A nanobody against the thiamine biosynthesis protein ThiS

The starting design is a nanobody (VHH) that rests against the thiamine biosynthesis protein ThiS with all three CDR loops and part of its framework. Every structure and every shift in binding described here comes from calculation, and none has been checked by experiment.

Target sequence: MLQNRVVSGQRGNMPKTIMIRLNGEEYSTGAATLAGLISELGLEQRMIAIERNLEVVPKSQYASTPLITGDRIELVHMIGGG

Starting nanobody: QVQLVESGGGLVQSGDSLRLSCTASGRNLVANKMGWYRQAPGKRRELVADISLVGSTNYADSVKGRFTISRDNTKDTVYLQMNSLKPEDTAVYYCNAKLLGETPDYWGKGTQVTVSS

Residues are numbered sequentially along each chain, not by an antibody scheme. In the binder's CDR1, Asn28 lies against target Met47, Leu29 and Val30 touch His77 and make backbone hydrogen bonds to Arg46 and His77 respectively, and Val30 also meets Leu43 and Arg46. In CDR2, Ser52 and Ser56 hydrogen-bond to target Glu25, Leu53 touches Leu43, and Val54 sits against Leu22, Glu25 and Tyr27. Leu100 of CDR3 covers the target strand from Leu75 to His77. Framework residues Asn73, Thr74 and Asp76 hold the target's Leu41, Gly42 and Arg46, with Asp76 forming a salt bridge to the arginine.

1. The first round pairs Leu29Glu in CDR1 with Ser56Asp in CDR2, and the predicted effect is negative. The variant cannot be placed reliably on the target, so its contacts are unknown. Ser56 had bonded to target Glu25, which an aspartate would plausibly repel, while Glu29 puts a charge where leucine lay against His77.

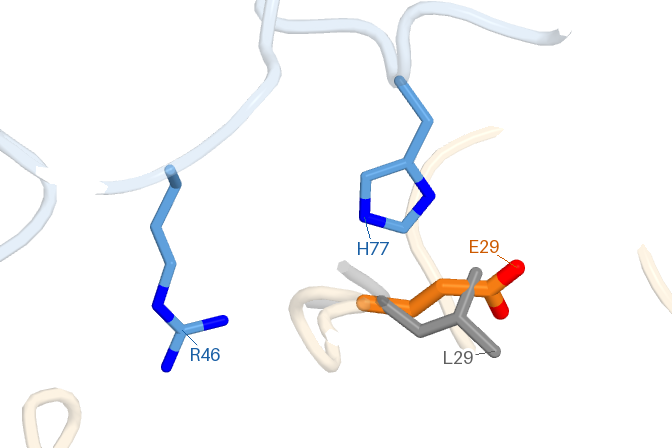
Leu29Glu beside target Arg46 and His77, with the old side chain in gray, the new one in orange and target residues in blue. Throughout, dashed lines are the polar contacts of just the one model drawn; the text goes by what most predictions agree on, which may be fewer bonds.

2. Asn28Asp and Leu29Phe in CDR1, with Val54Tyr in CDR2, are disfavored by the calculation. Asp28 adds a salt bridge to target Arg46 and hydrogen bonds to His77 and the Met47 backbone, and Tyr54 keeps the valine's partners while bonding to Asn23. However, Phe29 only grazes Arg46 and His77, and both serines lose Glu25. The bulky rings may push the loops out of position.

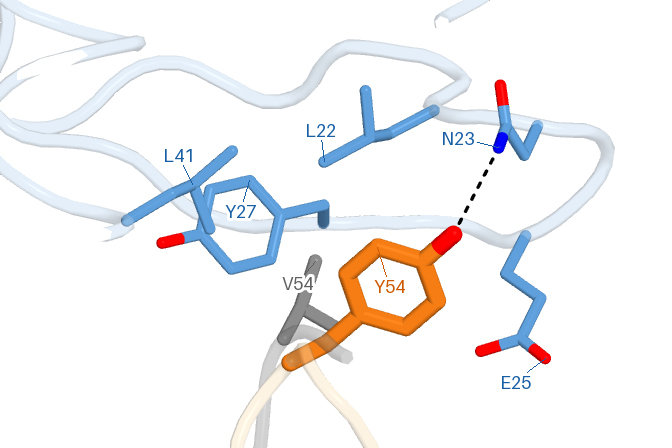
Val54Tyr among target Leu22, Asn23, Glu25, Tyr27 and Leu41.

3. With Leu29Phe in CDR1 and Leu53Val and Ser56Lys in CDR2, predicted affinity falls. No dependable binding mode emerges. Lysine might seem a natural partner for target Glu25, but any benefit is not enough in this combination, which also shortens the side chain that touched Leu43.

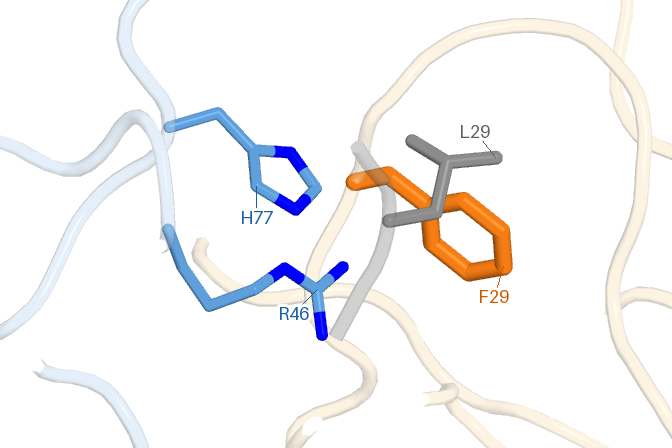
Leu29Phe next to target Arg46 and His77.

4. Asn28Ser and Val30Tyr in CDR1, joined by Ser52Tyr in CDR2, give a predicted loss. Ser28 trades target Met47 for a hydrogen bond to Arg46. Tyr30 reaches Ile48 and bonds to the backbone from Leu75 to His77, but binder Leu100 loses Leu75 and Val76, as though displaced. Tyr52 merely leans on Glu25, and Ser56 no longer bonds to it. The new contacts apparently fail to repay those given up.

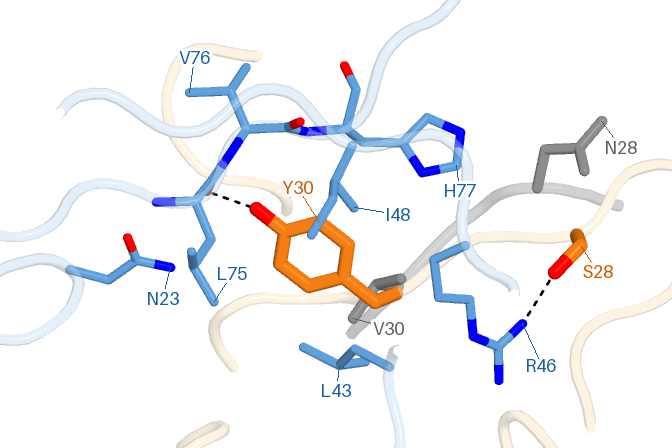
Val30Tyr and Asn28Ser with target residues including Leu43, Arg46, Ile48, Leu75, Val76 and His77.

5. Asp105Glu, a single replacement in CDR3, leaves predicted affinity essentially unchanged. Neither side chain makes lasting contact with the target, and the charge is preserved. The starting design remains the best design so far.

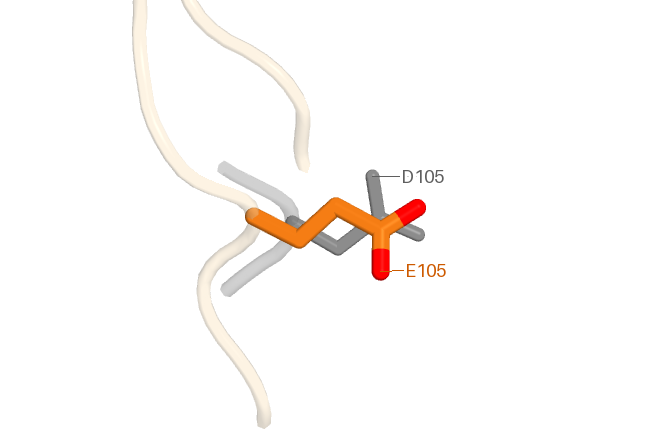
Asp105Glu, with no target residue close enough to be drawn.

6. Combining Leu29Ile in CDR1 with Ser52Ala and Ser56Gly in CDR2 has a strongly negative predicted effect. The complex is too uncertain to read. Both hydroxyls that bonded to target Glu25 are gone, a likely cost, although the altered branching at position 29 could also contribute.

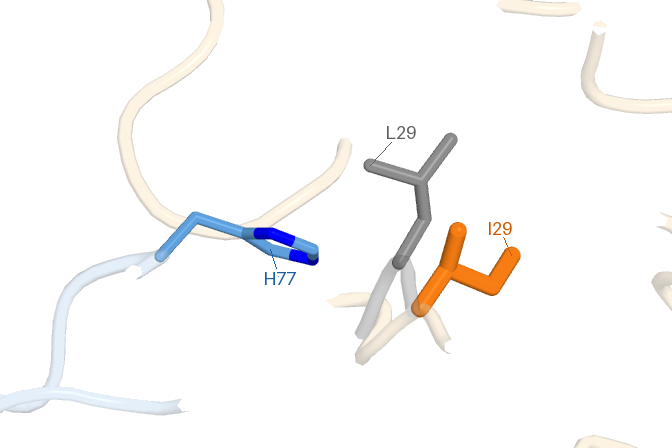
Leu29Ile near target His77.

7. Ser52Lys, Leu53Met and Val54Phe, consecutive replacements in CDR2, underperform by a wide margin in silico. The model finds no convincing placement. The original residues met target Glu25, Leu43 and the Leu22–Tyr27 strand region, and longer or bulkier side chains may not fit that surface.

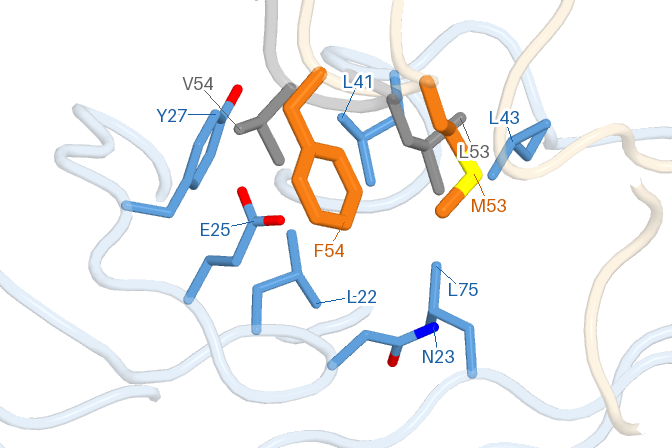
Val54Phe and Leu53Met with target residues including Leu22, Glu25, Tyr27 and Leu43.

8. Asn32Ile in CDR1 and Ser56His in CDR2 bring a predicted gain. His56 keeps the hydrogen bond to target Glu25, lays its ring against that residue and also bonds to the Glu26 backbone. Ile32, like the asparagine, only brushes Asn23, while binder Leu29 and Val30 let go of His77. The round does not show which replacement is responsible, and both pass into the new best design so far.

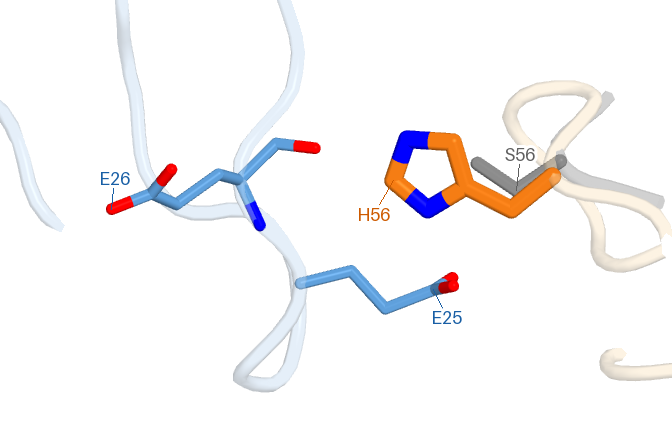
Ser56His beside target Glu25 and Glu26.

9. Leu29Gly in CDR1, with Ser52Gly and Val54Ile in CDR2, produces a large predicted loss. No trustworthy arrangement results. Gly52 cannot supply the serine's side-chain bond to target Glu25, and the glycines may loosen both loops, including the backbone at position 29 that bonded to Arg46.

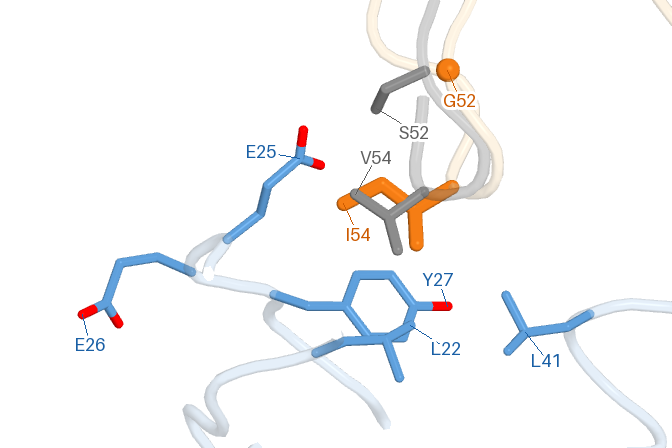
Val54Ile and Ser52Gly with target Leu22, Glu25, Glu26, Tyr27 and Leu41.

10. Asn28Asp in CDR1, together with Lys98Arg and Pro104Glu in CDR3, is favored by the calculation. Asp28 retains the asparagine's contact and hydrogen bond with target Met47, and adds contact with Arg46 and hydrogen bonds to His77. Binder Thr74 gains a backbone bond to Arg46. Positions 98 and 104 stay clear of the target, so the likeliest explanation is an acid that suits the neighborhood of an arginine and a histidine. All three replacements are carried forward.

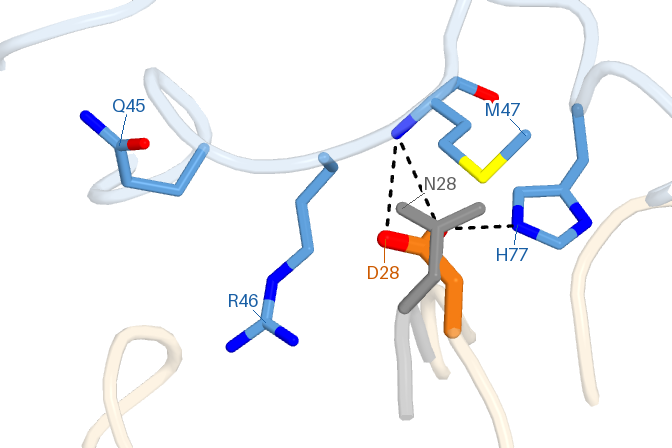
Asn28Asp among target Gln45, Arg46, Met47 and His77.

11. His56Ser in CDR2 and Arg98Lys and Glu104Pro in CDR3 restore three starting residues, and the predicted effect is neutral. Ser56 still bonds to target Glu25, though the ring contact disappears and binder Val54 loses Leu22. The CDR3 positions remain away from the interface. Since only Asp28 and Ile32 now differ from the start, they probably account for most of the progress. The best design so far stays as it was.

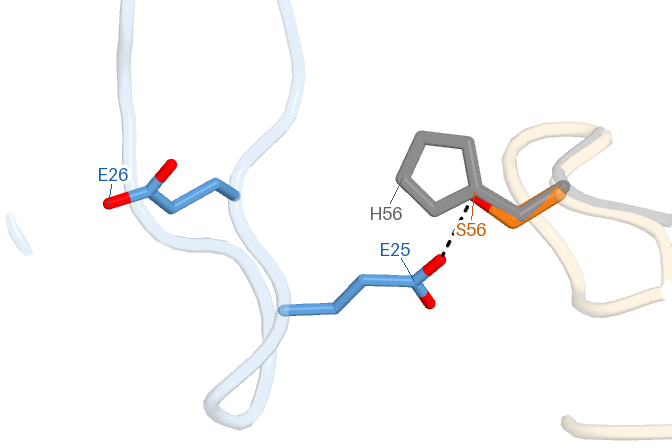
His56Ser next to target Glu25 and Glu26.

12. After Val30Thr in CDR1 and Leu100Ile in CDR3, predicted affinity falls sharply. Ile100 keeps the leucine's partners, whereas Thr30 gives up target Leu43 and Arg46 and makes a backbone bond to His77. Binder Ile32 moves closer to Asn23, but Asp28 loses a bond to His77 and Thr74 its bond to Arg46. This points toward the polar threonine as a poor match for Leu43, without clearing Ile100.

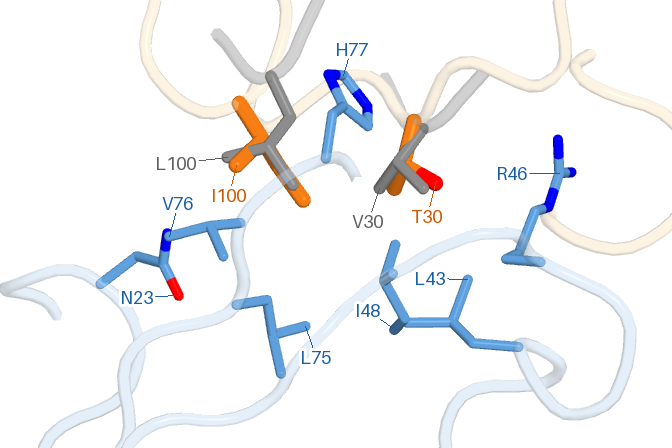
Leu100Ile and Val30Thr with target residues including Leu43, Arg46, Leu75, Val76 and His77.

13. Leu53Phe and Val54Phe in CDR2 are heavily disfavored by the calculation. The variant has no well-defined position on the target. Adjacent aromatic rings may be too large for the space that leucine and valine filled against target Leu43, Leu22 and Tyr27.

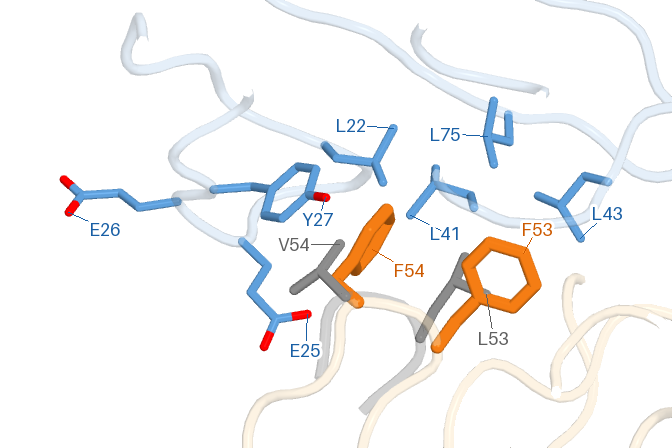
Val54Phe and Leu53Phe, laid onto the earlier design's pose, with target residues including Leu22, Glu25, Tyr27 and Leu43.

14. For Val54Thr in CDR2 and Leu100Arg in CDR3, the predicted loss is large. Again the placement is unreliable. Both replacements put polar groups on largely hydrophobic target surfaces, a hydroxyl by Leu22 and Tyr27 and a positive charge by Leu75 and Val76, and either could be costly.

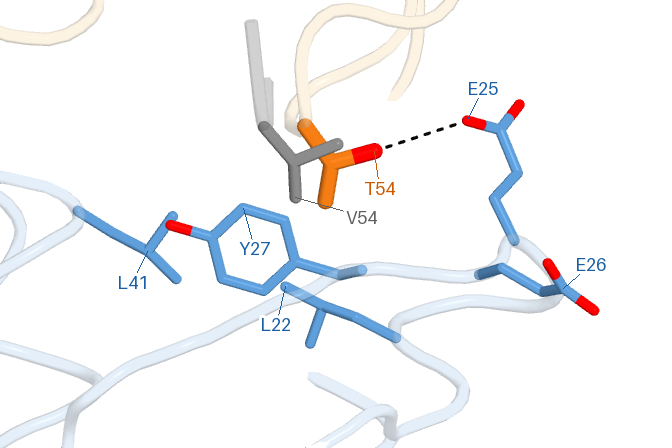
Val54Thr with target Leu22, Glu25, Glu26, Tyr27 and Leu41.

15. His56Ser in CDR2 and Glu104Pro in CDR3 perform about as well in silico as the best design so far, which is retained. Serine again preserves the hydrogen bond to target Glu25, and neither residue at position 104 engages the target. At position 56 the bond appears to matter more than the ring.

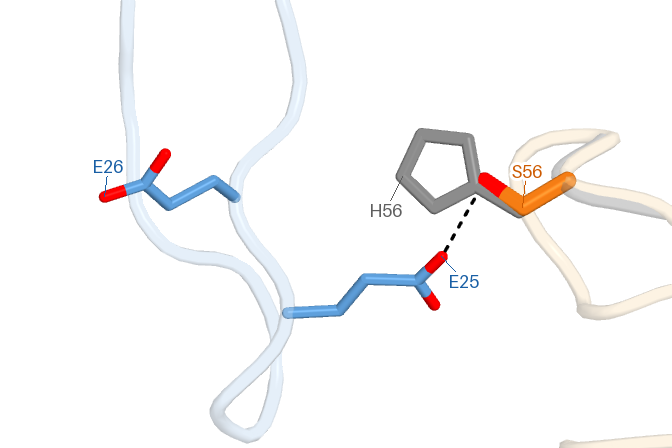
His56Ser with target Glu25 and Glu26.

16. With Ile32Leu alone in CDR1, predicted affinity rises. Ile32 had no persistent target contact in the best design so far, and Leu32 only skims Asn23. The gain belongs to this replacement, which is kept, but the contacts do not explain it.

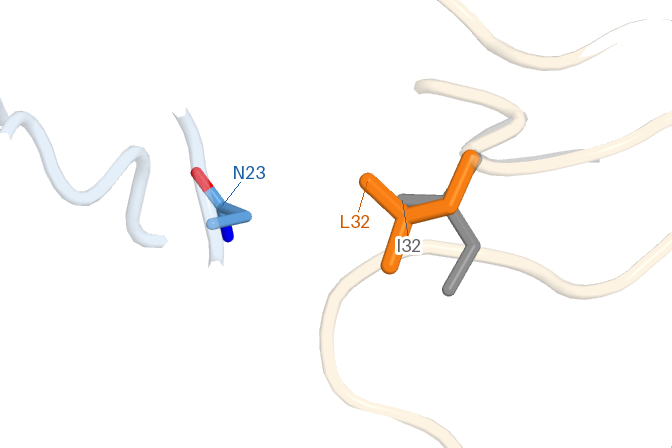
Ile32Leu near target Asn23.

The design from round 16 is the best overall. It carries Asn28Asp, Asn32Leu, Ser56His, Lys98Arg and Pro104Glu, has a confidently modelled interface, and far outperforms the starting design in silico.

Final nanobody: QVQLVESGGGLVQSGDSLRLSCTASGRDLVALKMGWYRQAPGKRRELVADISLVGHTNYADSVKGRFTISRDNTKDTVYLQMNSLKPEDTAVYYCNARLLGETEDYWGKGTQVTVSS

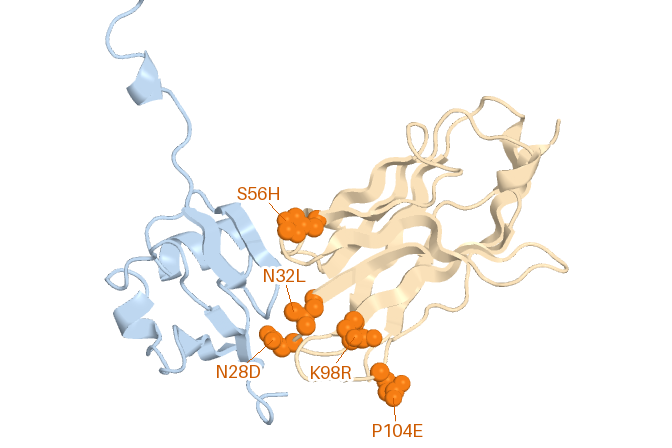
The final complex, with the target in pale blue, the binder in pale orange and the side chains that differ from the start as orange spheres.

Against ThiS, the predictions favor an acidic binder residue at position 28 beside target Arg46, Met47 and His77, and leucine over isoleucine at position 32. The unaltered framework residues Asn73, Thr74 and Asp76 complete the hold around Arg46. Target Glu25 appears to want neutral hydrogen-bonding partners, with serine at binder position 52 and either serine or histidine at 56. Elsewhere the favored designs keep aliphatic side chains: Leu29 bonding through its backbone to Arg46, Val30 and Leu53 against Leu43, Val54 against Leu22 and Tyr27, and Leu100 across Leu75 to His77. Binder positions 98, 104 and 105 seem to matter little.

The predictions argue against aromatic bulk at binder positions 29, 30 and 52 to 54, polar groups at 30, 54 and 100, and charged or very small residues facing Glu25. Even conservative swaps at the aliphatic positions appeared only in disfavored variants. Because all of these replacements were tried in combination, they are warnings about the pattern and do not fix the cost of any single change.